# Designing a nanobody against a PRC-barrel protein

The target is a PRC-barrel domain-containing protein from unclassified Candidatus Rokubacteria.

Target sequence: MMVVDSGDTVVGNVTGFTFDGSQRVLPAVVLERNGQRVGLLVHPDRFEGSGPSLAYESLDCTGQAWLNGPFVTLILPGTIEGPGQTVYIPDLSATPGLVTAQSLLQMGRCFTFQFDVSPAVPALPLVDLDTVFTPPFRLK

Starting nanobody, numbered sequentially rather than by an antibody scheme: EVQLVESGGGVVQPGGSLRLSCVASRITSRLLFMAWYRQTPGNQRDWLATIRNNGKTEYADSVKGRFTVSRDNAKNTVYLQMNSLRPEDTALYYCRDELNNYWGQGTLVTVSS

Here is the predicted structure of the unmutated complex.
């Protein structure tokens, strides 16, 4: 069983299902891209990531984005942000450290406040999902 | 593994009040940036309110003045006090850890005469 887009492009094999509060069942897939495996949930019209929110040292959610651990090596948690559904993944080549963040990007909204991220690694952009897939999505 | 558990939902008449609770199962959550959302069938989850580790709160315009978010760090709990409830407030209510992207299972609020 797999998820496909409107043009029958394969998104990935279904690895499980998640029940949402509207009694809708959402398929989970592992997207393989550039040698990376990322777990995603698929809505009829969009994707949902399982990763933490993007944290920034700036006051306005600009510059280098950071992700809070723990970090998983087999299937990476993806964070989806931006109008093109950009997937961000942790840079597993970086040594985790402490970052004092000044802003947090959550579902397109930037929140300004100070908090520590530990362990933190850089967030790397992997793919803009809107350039690869076209909704609606369906099971096949 | 962190679990968030909502409670306090129920049936209430218009104009009534309810207090929802959200308890984190593990102290490691620290509740740095917590939020409340609600969802009606067939719709996306709507953001309602946020509370940060410094006590700062924010509210969606639709609930400002009627809902109050608060926290009790000793109980590792976040609350949503809902006053002046209306039939359109009927929904499944979720808490979320905004930093780590954890959702609770939800608690149902029904406002009906």

Nothing here is measured in the laboratory: all structures and effects on binding are computed predictions.

## Round 1: L99M

What happens when the binder's CDR3 residue L99 becomes methionine?

Result: L99M scores below the starting design, so leucine stays. L99 pairs its backbone with that of target S53 and rests against target F115. The variant cannot be placed reliably, leaving its contacts unknown, but branched leucine may fit here better than flexible methionine.

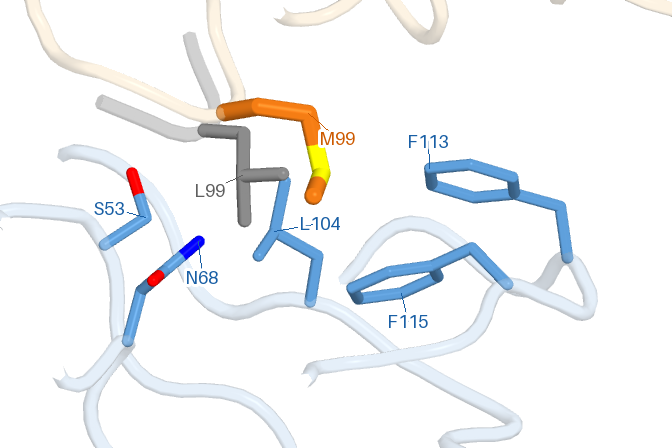
L99M, with the old side chain in gray, the new one in orange, and target residues including S53 and F115 in blue. Throughout, dashed lines are the polar contacts of just the one model drawn; the text follows the consensus of the predictions, so the two can differ.

## Round 2: F33V

How does the binder fare with F33V in CDR1?

Result: Predicted binding is weaker, and the change is dropped. F33 lies against a hydrophobic patch formed by target L104, F111 and F113. The variant has no dependable modelled position, though valine is probably too short to span that patch.

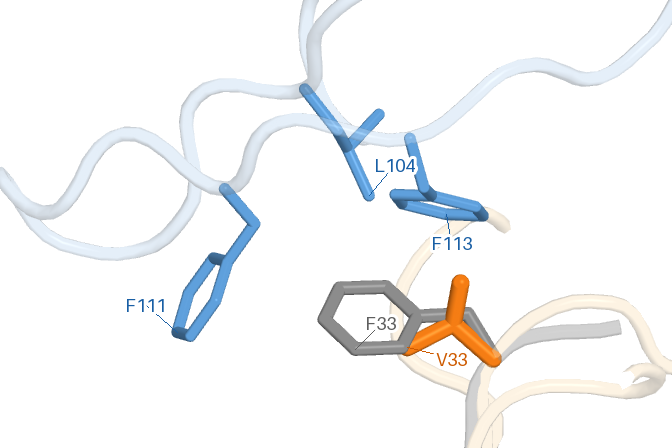
F33V laid onto the earlier design's pose, near target L104, F111 and F113.

## Round 3: N101E

What does N101E do in the binder's CDR3?

Result: The calculation disfavors it, and the starting design remains the running best. N101 hydrogen-bonds to the backbone of target G49 and G51. A charged glutamate side chain cannot donate such bonds, a possible explanation that remains tentative because the variant's placement is uncertain.

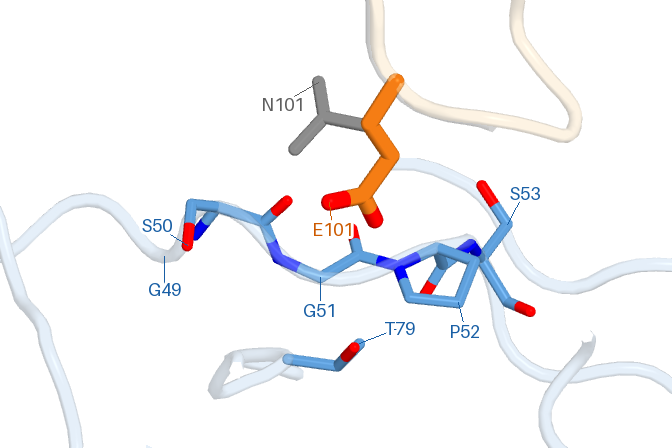
N101E laid onto the earlier design's pose, beside target G49 through S53.

## Round 4: R96N

How does R96N, also in CDR3, compare with the starting design?

Result: It comes out far ahead in the prediction and becomes the running best. Both arginine and asparagine hydrogen-bond to target Q106. Elsewhere, binder Y37 gains a hydrogen bond to Q106, binder Q44 meets target R46, and binder R45 forms a salt bridge with target E48, although binder F33 leaves target F111. The compact, neutral amide may let the framework settle closer.

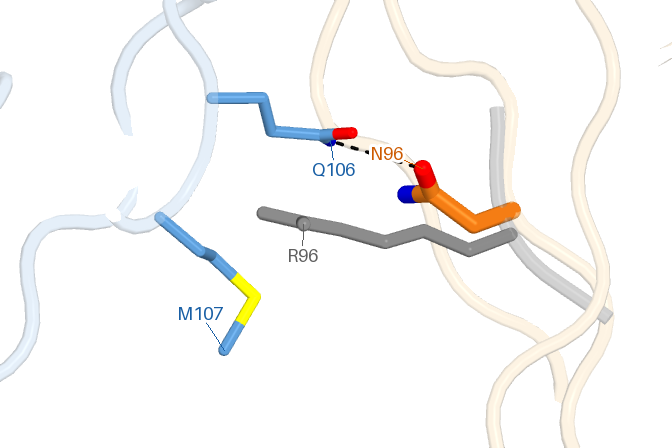
R96N beside target Q106 and M107.

## Round 5: L32Y

With N96 in place, what follows from L32Y in CDR1?

Result: Predicted binding is stronger, and L32Y is carried forward. Leucine only grazes target D116, whereas tyrosine lies against target F113, F115 and D116 and hydrogen-bonds to the D116 backbone. Its ring appears to extend coverage of the aromatic patch. Binder F33 regains target F111, and binder N53 and N54 reach F113, while the binder's R45 salt bridge disappears.

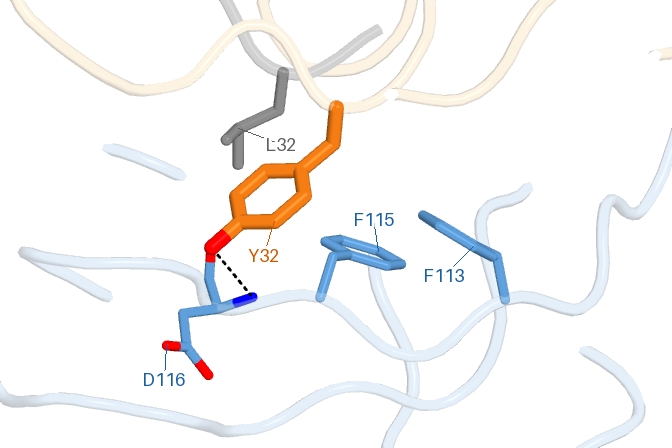
L32Y beside target F113, F115 and D116.

## Round 6: N101V

What is the effect of valine at binder position 101?

Result: N101V scores far below the running best and is discarded. Asparagine bonds to the backbone of target G51 and contacts P52; valine, with no polar group, merely brushes this loop. The binder shifts, gaining some CDR3 contacts while its Y32 loses target D116 and its F33 loses target F115. Losing a local anchor may therefore disturb CDR1 too.

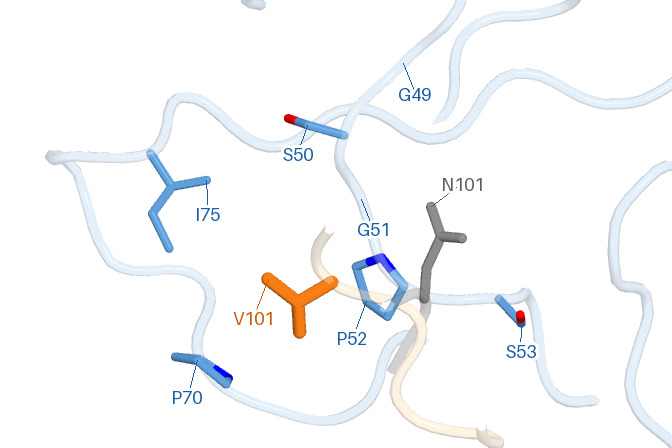
N101V near target S50, G51 and P52.

## Round 7: R52F

How does the binder respond to R52F in CDR2?

Result: The calculation favors the change, which joins the running best. Both side chains sit against target F113, and the only difference elsewhere is that binder Y32 loses touch with that residue. The contacts alone do not explain the gain, though a neutral ring may suit F113 better than a charged, flexible chain.

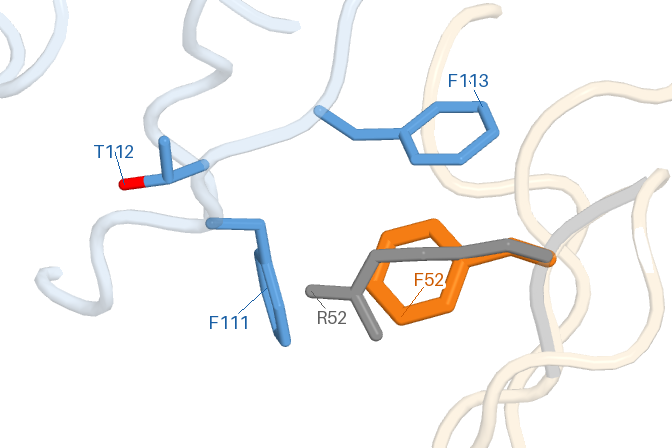
R52F beside target F111, T112 and F113.

## Round 8: Y32G

What happens when the binder's Y32 becomes glycine?

Result: Y32G comes out behind in the prediction, so tyrosine stays. Y32 rests on target F115 and D116, while glycine makes no lasting contact. Binder F33, N53 and L99 also lose target F111, F113 and F115, respectively, although L99 picks up target N68. This suggests that tyrosine supports its neighbors' packing.

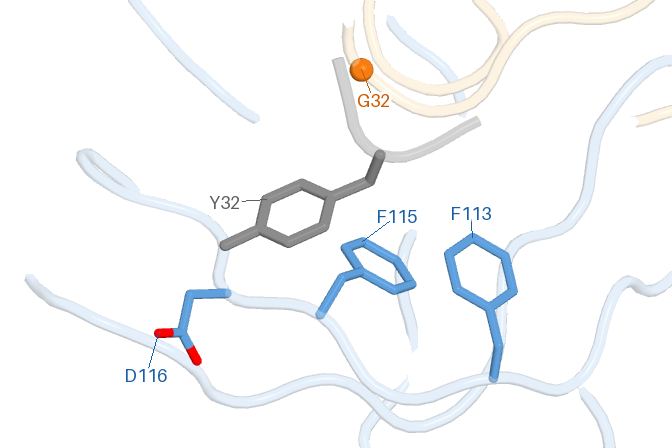
Y32G near target F113, F115 and D116.

## Round 9: L99G

How does glycine fare at position 99 in CDR3?

Result: Predicted binding is far weaker, and L99 is retained. No reliable arrangement of the complex emerges. Glycine could in principle keep the backbone bond to target S53, but it has no side chain to cover target F115 and may loosen the loop.

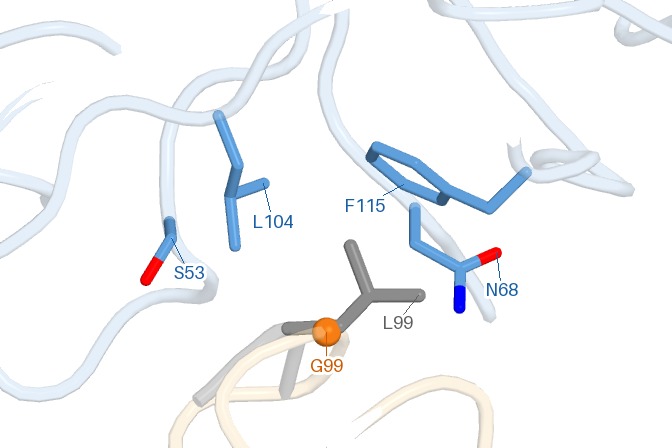
L99G near target S53, L104 and F115.

## Round 10: N101P

What does proline do in place of the binder's N101?

Result: N101P scores about level with the running best and is not adopted. The hydrogen bond to the target G51 backbone gives way to packing against target G51, P52 and F71. Binder F33, Y37 and D97 gain contacts with target Q106, while binder F33, N53 and N54 lose some with the aromatic patch. These gains and losses plausibly cancel.

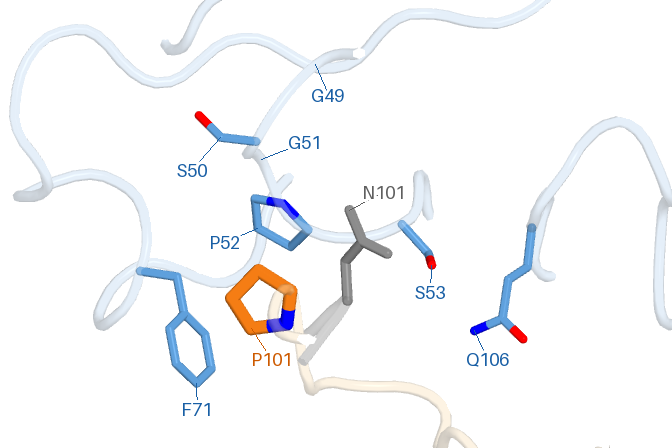
N101P beside target G51, P52 and F71.

## Round 11: F33V

How does F33V fare in a binder that now carries Y32, F52 and N96?

Result: It is heavily disfavored by the calculation, and F33 stays. Phenylalanine now spans target L104, F111, F113 and F115, of which valine reaches only F113. Binder N53 also loses F113, and a new bond from binder K56 to the target T112 backbone evidently cannot compensate. As in round 2, the ring's reach seems important.

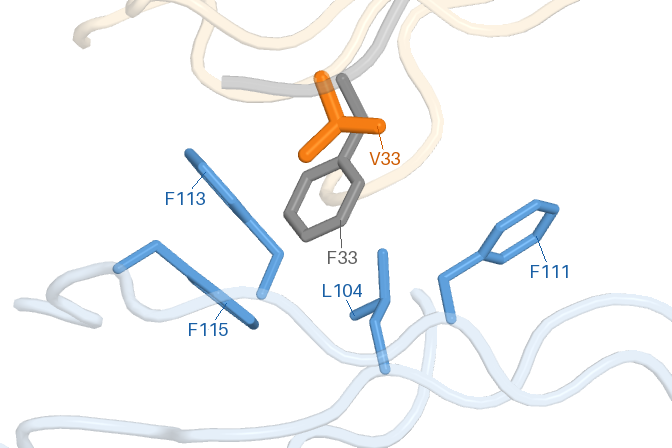
F33V among target L104, F111, F113 and F115.

## Round 12: N101S

What follows from N101S in CDR3?

Result: The variant scores below the running best and is set aside. Asparagine bonds to the target G51 backbone, whereas serine only skims target G51, P52 and Q106. Serine can donate a hydrogen bond, but it is probably too short to make this one.

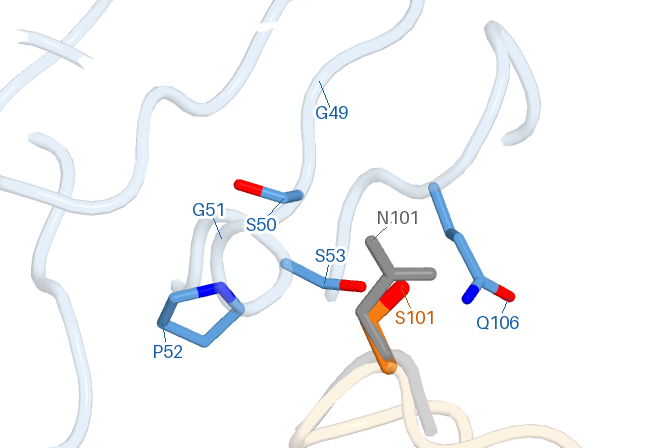
N101S near target G51, P52 and Q106.

## Round 13: L99Y

How does tyrosine compare with leucine at binder position 99?

Result: Predicted binding is weaker with L99Y, so leucine remains. Tyrosine preserves the contacts with target S53 and F115 and adds hydrogen bonds to target N68 and the D116 backbone. However, it also presses against N68, which loses its bond to binder N100. The added bulk may cost more than the new bonds return.

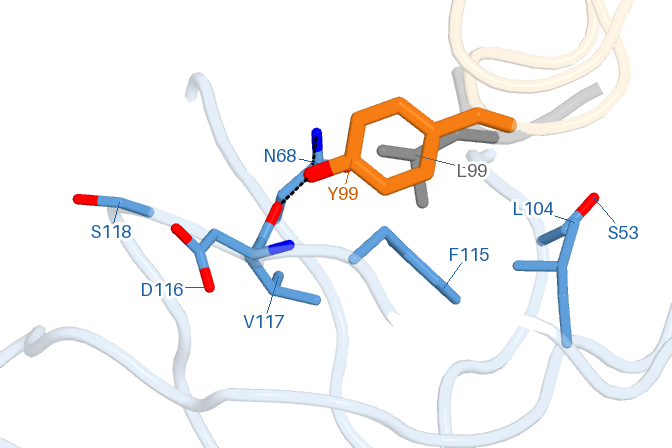
L99Y beside target S53, N68, F115 and D116.

## Round 14: N101H

What is the effect of histidine at position 101 in CDR3?

Result: The prediction puts N101H behind, leaving the running best unchanged. Histidine contacts target S50 and bonds to target Q106, but gives up the bond to target G51. Binder E98 also loses its backbone bond to Q106, so the ring may disrupt the local polar network.

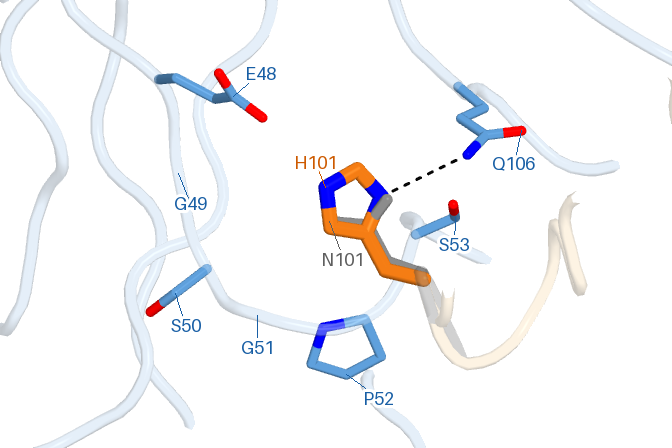
N101H near target S50, G51 and Q106.

## Round 15: E98Q

How does the binder fare with E98Q in CDR3?

Result: E98Q scores above the running best and is kept. Glutamine preserves the backbone bonds to target S53 and Q106 and the packing against target Q106 and F111. It adds a side-chain hydrogen bond to Q106, as does binder N101, while binder Y94 loses its packing against target G21. An amide both donates and accepts hydrogen bonds, which may suit this site better than a negative charge.

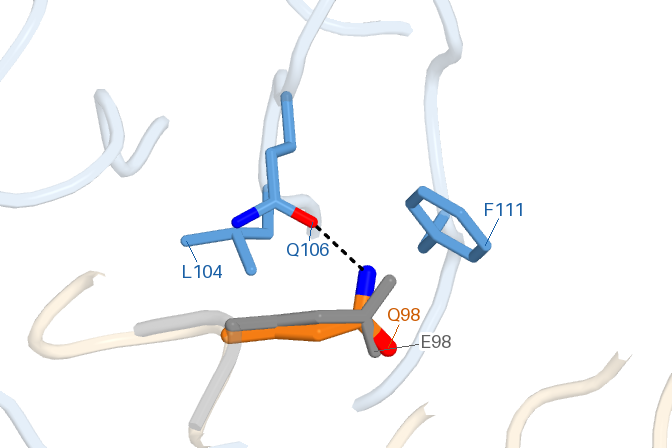
E98Q beside target L104, Q106 and F111.

## What this target wants from a binder

The best design overall carries L32Y, R52F, R96N and E98Q. Its predicted binding is far stronger than the starting design's, and its interface is modelled with confidence.

Final sequence: EVQLVESGGGVVQPGGSLRLSCVASRITSRLYFMAWYRQTPGNQRDWLATIFNNGKTEYADSVKGRFTVSRDNAKNTVYLQMNSLRPEDTALYYCNDQLNNYWGQGTLVTVSS

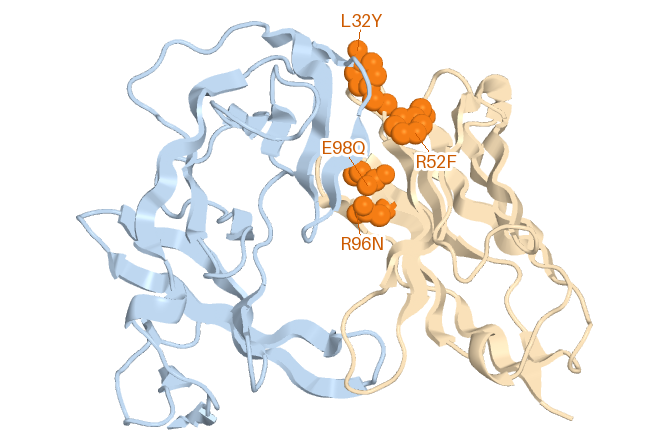
The final complex, with the target in pale blue, the binder in pale orange, and side chains that differ from the start as orange spheres.

The predictions favor aromatic side chains at binder positions 32, 33 and 52, together covering target L104, F111, F113 and F115. Around target Q106 they favor neutral amides, N96 and Q98, over the original charged residues. The binder's framework adds support, with Y37 and W103 against target M107, and W47 against target R109 and F111.

In CDR3, leucine is the preferred residue tried at position 99, reaching target F115 while leaving binder N100 bonded to target N68. Position 101 appears to need a close fit to the target loop at G51, through asparagine's hydrogen bond or, about equally, proline's packing.

The calculations disfavor glycine at 32, valine at 33, methionine, glycine or tyrosine at 99, and glutamate, valine, serine or histidine at 101. They appear to favor side chains that preserve their neighbors' hydrogen bonds over those that add contacts at the expense of those bonds.